# Side-chain swaps in an antibody against a LysR family regulator

The target is a LysR family transcriptional regulator from Arcobacteraceae, possibly a single domain of it.

Target sequence: MDSNLLKVFVEVANEKSISKGALNLGFAQSNVTSRIQQLEKSLGVSLFHRVPKGVILTTEGEKLYSYAVKIVKKLNLQIMKCKI

Starting antibody Fv, with heavy (HC) and light (LC) chains each numbered sequentially: VH: DVQLQESGPSLVKPSQTLSLTCSVTGDYIFLRAWSWIRKFPGNRLEYMGFVDLIGDTYYNPSLKSRISITRDTSKNQYYLDLNSVTTEDTATYYCANGASRYWGQGTLVTVSA VL: DIVLTQSPATLSVTPGNSVSLSCRASQSVSDLLHWYQQKSHESPRLLIKYADELMSGIPSRFSGSGSGTDFTLSINSVETEDFGMYFCQQLGDEPHTFGGGTKLEIK

In silico complex, binder last:
Amino acid sequence: MDSNLLKVFVEVANEKSISKGALNLGFAQSNVTSRIQQLEKSLGVSLFHRVPKGVILTTEGEKLYSYAVKIVKKLNLQIMKCKI
Amino acid sequence: DVQLQESGPSLVKPSQTLSLTCSVTGDYIFLRAWSWIRKFPGNRLEYMGFVDLIGDTYYNPSLKSRISITRDTSKNQYYLDLNSVTTEDTATYYCANGASRYWGQGTLVTVSA
Amino acid sequence: DIVLTQSPATLSVTPGNSVSLSCRASQSVSDLLHWYQQKSHESPRLLIKYADELMSGIPSRFSGSGSGTDFTLSINSVETEDFGMYFCQQLGDEPHTFGGGTKLEIK
Repeated sequence: MDSNLLKVFVEVANEKSISKGALNLGFAQSNVTSRIQQLEKSLGVSLFHRVPKGVILTTEGEKLYSYAVKIVKKLNLQIMKCKI
Repeated sequence: DVQLQESGPSLVKPSQTLSLTCSVTGDYIFLRAWSWIRKFPGNRLEYMGFVDLIGDTYYNPSLKSRISITRDTSKNQYYLDLNSVTTEDTATYYCANGASRYWGQGTLVTVSA
Repeated sequence: DIVLTQSPATLSVTPGNSVSLSCRASQSVSDLLHWYQQKSHESPRLLIKYADELMSGIPSRFSGSGSGTDFTLSINSVETEDFGMYFCQQLGDEPHTFGGGTKLEIK
């Protein structure tokens, strides 16, 4: 599981929008879409429902989100401490 | 709360490199994109470029061969280098997050002999 | 580059009156447009994100509308603290260009 896939997932979930999440990350929208699709394929579940104004989390997406926020925060803090 | 603060020289001579630092608190620079923007005398704003989540860069074509944006994730800082400056590069320089929600306070850089 | 045209360049208003500021894009930017206020010697302050989303802490007399190419910032009952420069910025295509600004001044 690439930690950047989880960062992308969290940012899209927070913005409820692939395009606005992409702006925060500095990625093209197509890059973000591909990363979300890669994550969904590796987990065997859909993480988002499409809605008229963007996306919302599925039940599986909500479960992942609660873990992903914690994982991303912990991993990035450990990486930051190790870069002395 | 996210805070950004520019630092660097206020006076640079023509033909030299303008180098600025943006220090970020309240967020981690490895989580999102970070940008530089400048405001010329006369209230014209120019978007200069950004560094993305993975450290790759985008530069405004108007600056392409003169600009470099880098970052140091261990210091939670990112940097602007603008080469071969002229008096037309005199401006207030701002750092901002990638979606331009949070801005630094700005630093005036004057380019003169 | 996407060109943003703000009009009018200067808007003189008596406090208490309402105004509308225009920003027009040279091509569609969807809803990816921000509005900023900048007073003398201050950094830009984000008022409205993504065309119509009022930022926390911004008075409700400010509102934004529009999509595609035509955008409006409205100020209902202008107060003396509202005078200054107003800029739009598009985030639909790189570079994320700014409009030339509208100066709001006391009549």

Nothing here was measured: all structures and binding effects are computational predictions.

## HC L53S + LC H96I

Would HC L53S + LC H96I be a predicted gain or loss for binding? A large loss, so the starting antibody remains the working design.

HC L53, in CDR-H2, packs against target K7, L25 and F27 and shares a backbone hydrogen bond with L25. LC H96 only grazes target L23. The mutant cannot be placed reliably, perhaps because serine is too small and polar to replace that leucine.

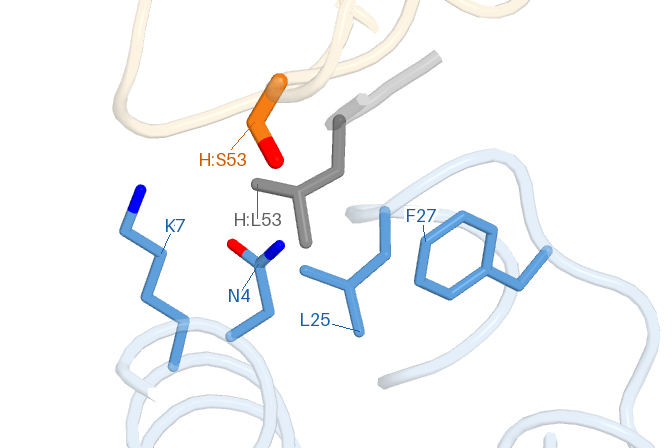
HC L53S overlaid on the earlier pose near target K7, L25 and F27, with the old side chain gray, the new one orange and target residues blue. In every panel, a dashed line is a polar contact in that particular model; the description keeps to bonds found in a majority of the models.

## HC R32G + HC I54L

Is binding predicted to be tighter or looser after HC R32G + HC I54L? Much looser.

HC R32, in CDR-H1, forms a salt bridge with target E11, and HC I54 rests on target F27. Glycine gives up the charge, while leucine alters the branching. Either could explain why no dependable pose emerges.

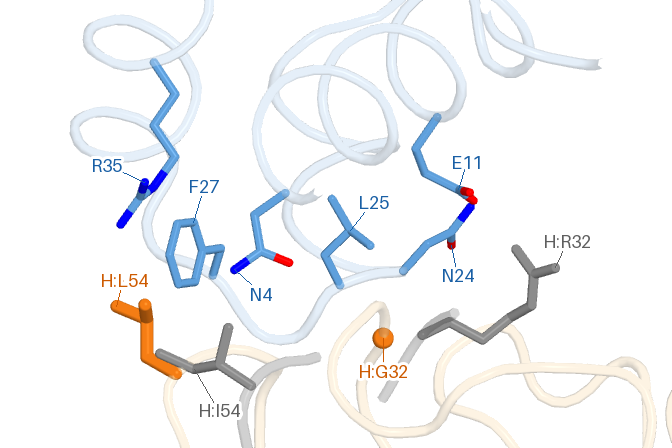
HC R32G and HC I54L near target E11 and F27.

## HC D52G + LC L32M

Is the modelled interaction likely to be reinforced by HC D52G + LC L32M? No, it is severely undermined.

HC D52 lies against the target loop at G26 and F27, and LC L32 against helical K20 and L23. Glycine and methionine both add flexibility, which might loosen the fit, but the new pose is too uncertain to tell.

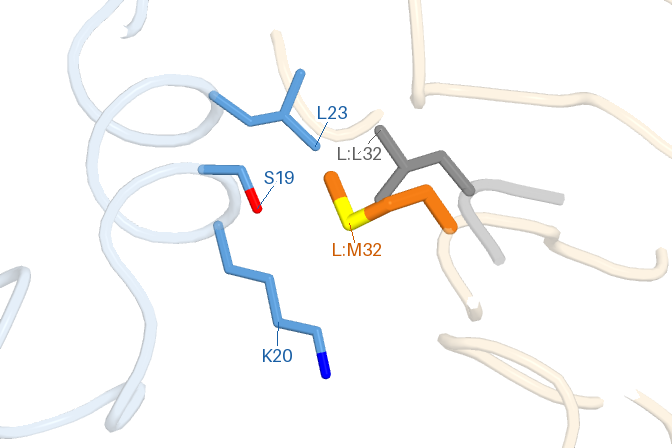
LC L32M near target K20 and L23.

## HC Y28F + HC R32Y

Is it true that HC Y28F + HC R32Y would impair predicted recognition? Yes, greatly.

HC Y28 packs on target L77 and M80, and phenylalanine keeps its ring. Tyrosine at HC 32 cannot make the salt bridge to target E11, so it seems the likelier reason the model finds no trustworthy placement.

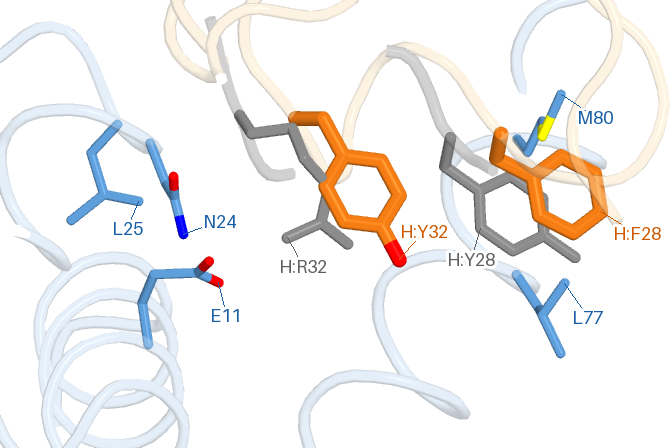
HC Y28F and HC R32Y overlaid on the earlier pose near target E11, L77 and M80.

## HC D52N + LC L91I

Does HC D52N + LC L91I improve or worsen computed binding? It worsens it sharply.

Asparagine removes a charge beside target G26 and F27, and isoleucine reshapes the CDR-L3 residue that touches target L23. Both swaps look mild, yet the pose becomes uncertain, and the old contacts do not explain why.

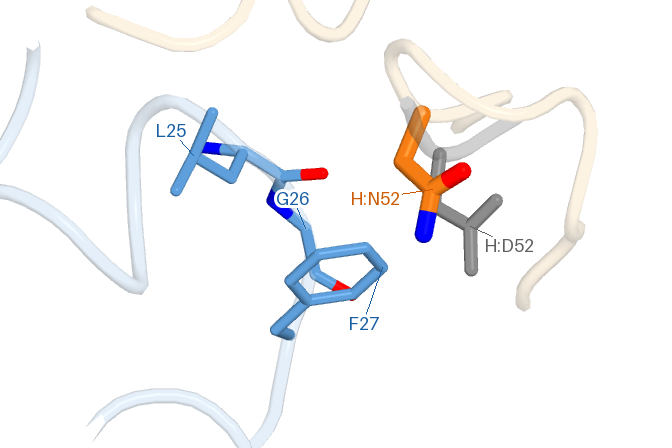
HC D52N overlaid on the earlier pose near target G26 and F27.

## HC R32E + HC A33W

What does HC R32E + HC A33W do to predicted affinity? It reduces it steeply.

Glutamate puts a negative charge where arginine paired with target E11. HC A33 sits close enough to hydrogen-bond backbone to backbone with target N24 and touch L25, so tryptophan may not fit. No reliable complex results.

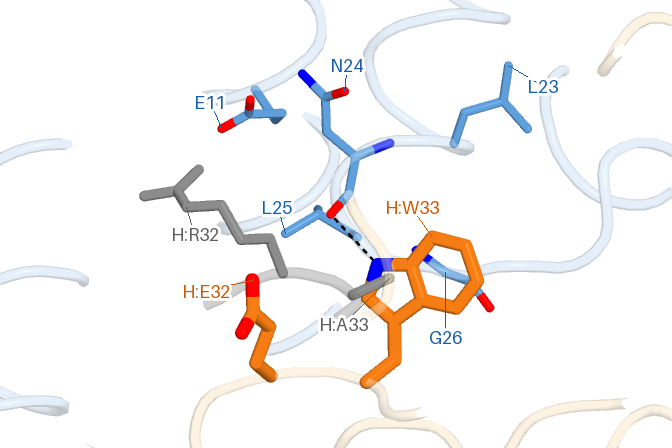
HC R32E and HC A33W near target E11, N24 and L25.

## HC R32K + LC Y50F

Would HC R32K + LC Y50F count as a gain or a loss in modelled binding? A heavy loss, with no convincing pose.

Lysine keeps the charge that pairs with target E11 but lacks arginine's broad, forked tip. LC Y50, which packs on target K20 and L23, loses only its hydroxyl. Charge and ring alone apparently do not suffice.

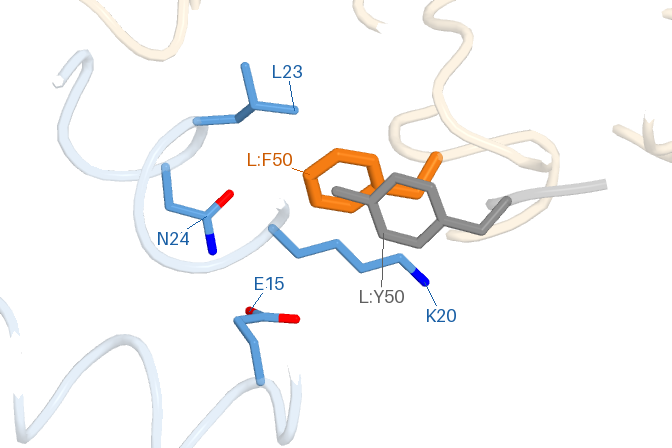
LC Y50F near target K20 and L23.

## HC L31I + LC D31M

Should we expect tighter or looser binding after HC L31I + LC D31M? Far looser.

HC L31 leans on target K7, and LC D31 forms a salt bridge with target K20. Methionine cannot replace that charge pair, a plausible reason the antibody's position becomes unclear, though isoleucine may also fit poorly.

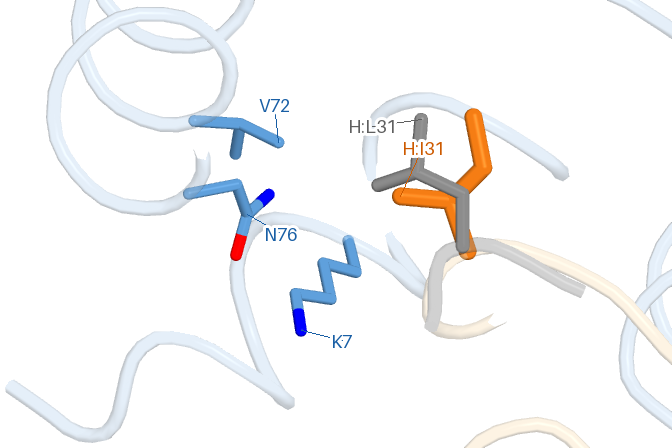
HC L31I overlaid on the earlier pose near target K7.

## HC A99S + LC L91K

Does HC A99S + LC L91K reinforce the predicted interaction? No, it greatly weakens it.

HC A99, in CDR-H3, just brushes target L23 and N24, while LC L91 packs on L23. No credible pose is found, possibly because a charged lysine is a poor partner for that hydrophobic target residue.

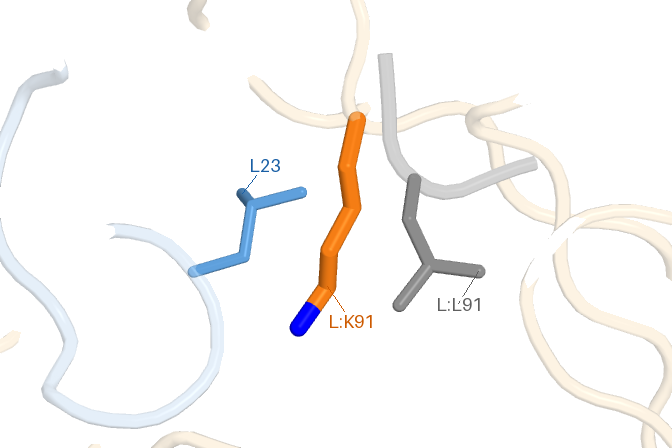
LC L91K near target L23.

## HC F30K + HC R32N

Would HC F30K + HC R32N impair recognition in the model? Yes, clearly.

HC F30 packs on target N76 and M80 and hydrogen-bonds through its backbone to K7, while HC R32 holds target E11. Neither replacement keeps a lasting contact, and the pose shifts. HC Y28 and HC L31 find new contacts, but HC A33 lets go of target N24 and L25.

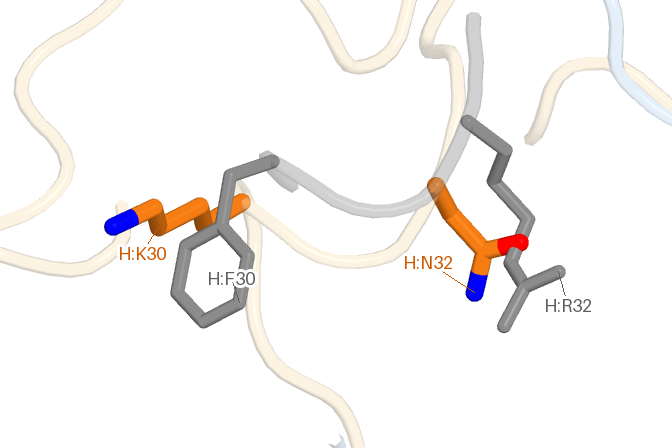
HC F30K and HC R32N, with the old binder overlaid on the new pose.

## HC F30M + HC D52R

Is HC F30M + HC D52R expected to improve or worsen binding? To worsen it considerably.

Methionine removes the ring lying on target N76 and M80. Arginine brings bulk and reversed charge beside target G26 and F27, and may crowd that loop. The pose is too doubtful to check.

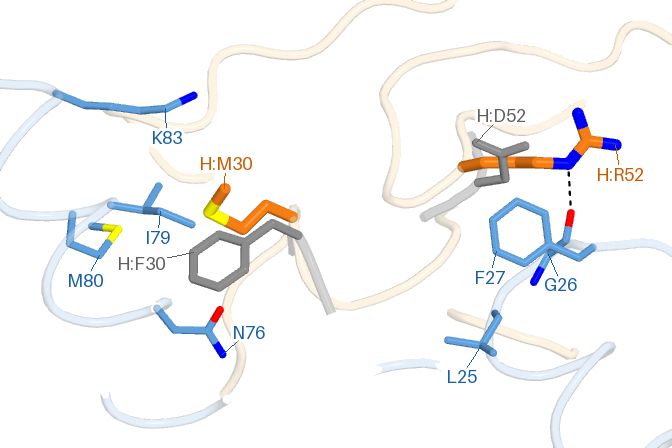
HC F30M and HC D52R near target G26, F27, N76 and M80.

## HC D52N + HC I54D

What happens to computed affinity with HC D52N + HC I54D? It rises, and this mutant becomes the working design.

HC N52 keeps the packing on target G26 and F27 and adds a hydrogen bond to the G26 backbone. HC D54 still touches F27, but also hydrogen-bonds to target N4 and forms a salt bridge with R35, which isoleucine could not do. HC D52N fared badly alongside LC L91I, so its partner swap evidently matters.

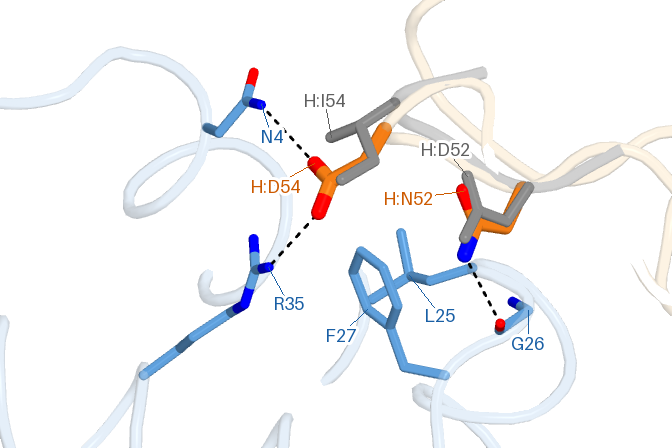
HC D52N and HC I54D near target N4, G26, F27 and R35.

## HC A33K + HC R101E

Is HC A33K + HC R101E a gain or a loss for predicted binding? A large loss.

HC K33 hydrogen-bonds to the backbone of target L23 and touches L25 and G26, but alanine's backbone bond to N24 is gone. HC F30 and HC L31 also lose target K7, which a new salt bridge from LC K49 to target E15 does not offset. HC 101 has no stable contact either way, so the long lysine may be displacing CDR-H1.

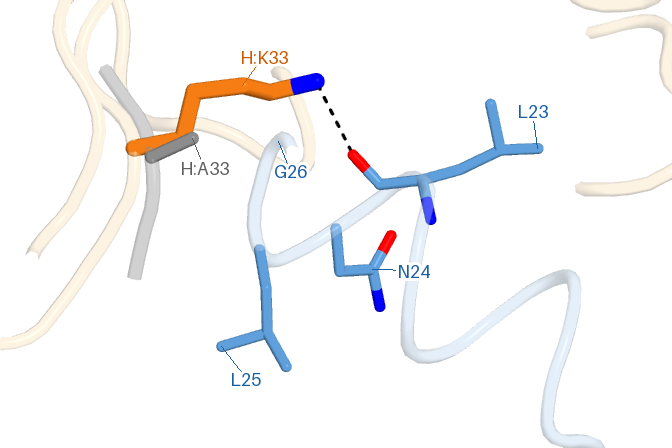
HC A33K near target L23, N24, L25 and G26.

## HC F30R + HC R101I

Is modelled binding tighter or looser after HC F30R + HC R101I? Tighter, and both swaps join the working design.

HC R30 packs on target I79 in place of N76 and M80, but gives up the backbone bond to K7 and sits near its like charge. HC Y28 gains target N76, and framework HC T73 regains a hydrogen bond to target K83. HC 101 stays out of steady contact. These mixed changes do not clearly explain the gain or credit either swap.

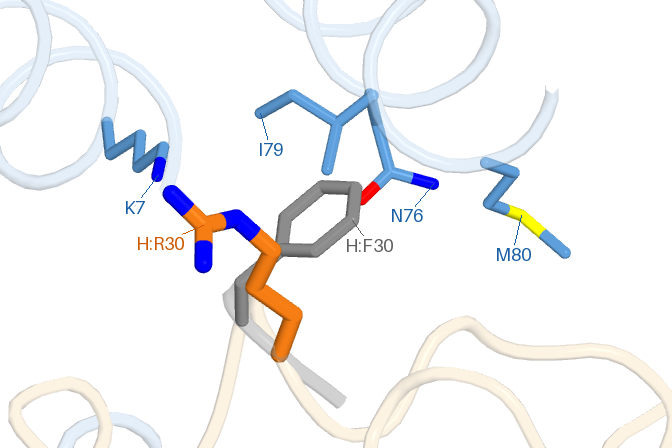
HC F30R near target K7, N76, I79 and M80.

## HC A99Y + LC Y50M

Is the computed interaction strengthened by HC A99Y + LC Y50M? No, it is badly undermined.

HC Y99 packs on target K20, L23 and N24, far more than alanine did, and LC M50 still touches K20. However, LC L32 loses target L23. The new ring may crowd this helix, or the LC tyrosine may be hard to replace.

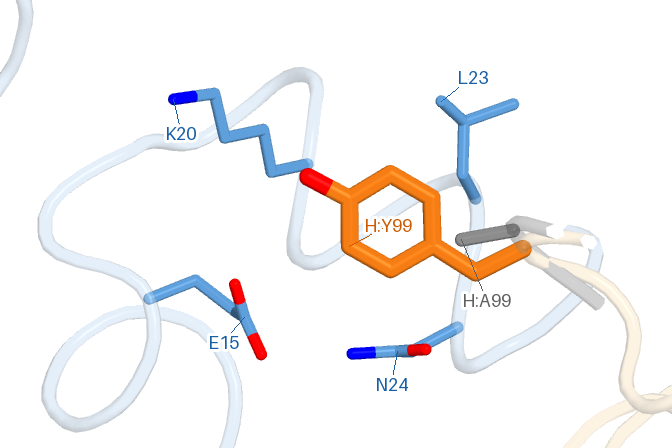
HC A99Y near target K20, L23 and N24.

## HC W34R + HC D54I

Do the predictions say HC W34R + HC D54I would impair recognition? Yes, recognition suffers.

Returning HC 54 to isoleucine keeps target F27 but forfeits the bonds to N4 and R35, supporting a role for the acid. HC 34 has no persistent target contact before or after, though losing its tryptophan could disturb the antibody itself.

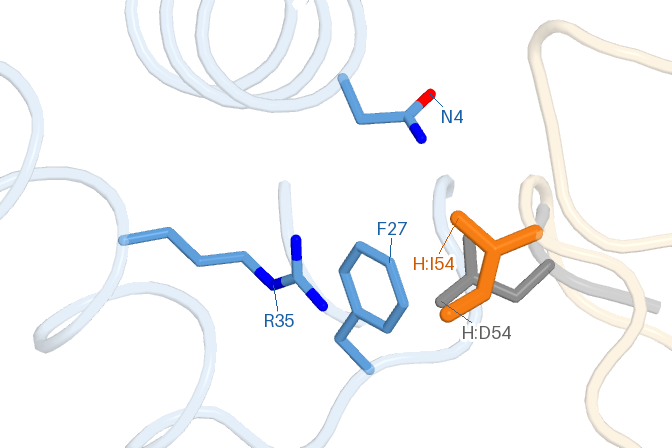
HC D54I near target N4, F27 and R35.

## HC R30Y + LC L32I

Does HC R30Y + LC L32I improve or worsen predicted binding? Neither, really, and the working design stays.

HC Y30 removes the like charge near target K7, packs on K7, N76 and I79, and hydrogen-bonds to N76. Meanwhile, LC I32 only skims target S19 and L23, LC D31 loses its salt bridge to K20, and HC T73 loses its bond to K83. Gains and losses may cancel.

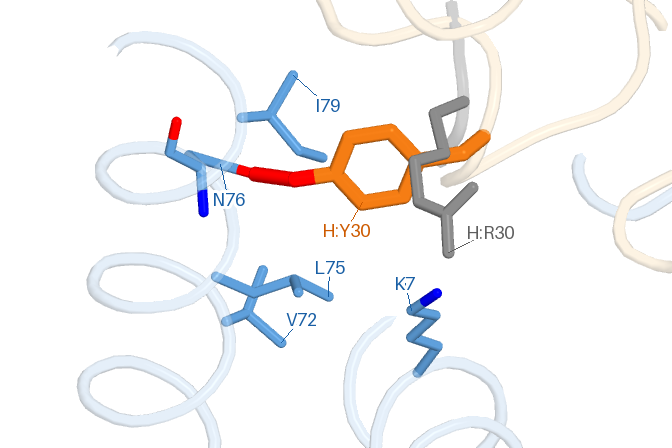
HC R30Y near target K7, N76 and I79.

## HC R30F + HC D54E

What does HC R30F + HC D54E do to expected affinity? It leaves it about the same, so neither swap is kept.

HC F30 returns to target N76 and M80, while HC E54 preserves aspartate's contacts with target N4, F27 and R35. This suggests that either acid serves at HC 54 and that arginine is not essential at HC 30.

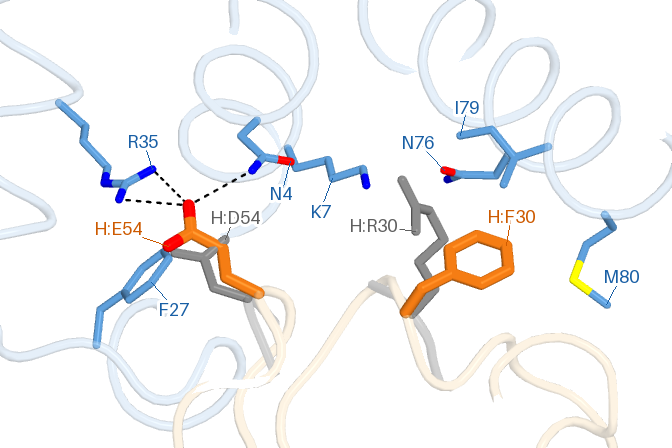
HC R30F and HC D54E near target N4, F27, R35, N76 and M80.

## What this target wants from a binder

The best design carries HC F30R + HC D52N + HC I54D + HC R101I. It is predicted to bind far better than the starting antibody, with a confidently modelled interface.

Final sequences: VH: DVQLQESGPSLVKPSQTLSLTCSVTGDYIRLRAWSWIRKFPGNRLEYMGFVNLDGDTYYNPSLKSRISITRDTSKNQYYLDLNSVTTEDTATYYCANGASIYWGQGTLVTVSA VL: DIVLTQSPATLSVTPGNSVSLSCRASQSVSDLLHWYQQKSHESPRLLIKYADELMSGIPSRFSGSGSGTDFTLSINSVETEDFGMYFCQQLGDEPHTFGGGTKLEIK

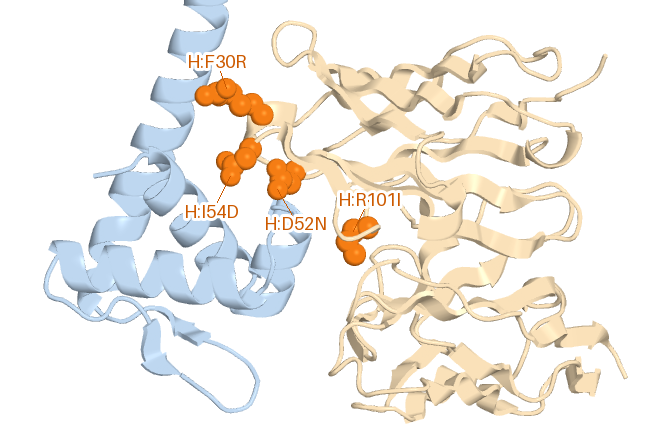
The final complex, with the target pale blue, the binder pale orange and side chains that differ from the start as orange spheres.

Around the target's G26 and F27 loop, the predictions favor asparagine at HC 52, leucine at HC 53 and an acid at HC 54 to reach target N4 and R35. In CDR-H1, they favor arginine at HC 32 for target E11 and a small alanine at HC 33 against target N24 and L25. HC Y28 and HC L31 supply packing on the target helices, while HC 30 appears to accept arginine, tyrosine or phenylalanine.

On the light chain, they favor keeping the acids LC D31 and LC E53 around target K20, with LC L32, LC Y50 and LC L91 covering K20 and L23.

The predictions argue against replacing HC R32, even with lysine, against bulk at HC 33 or HC 99, and against trading core hydrophobic contacts for polar side chains. Every mutant carried paired swaps, so these preferences remain inferences, and extra contacts at one position help only if the rest of the interface holds.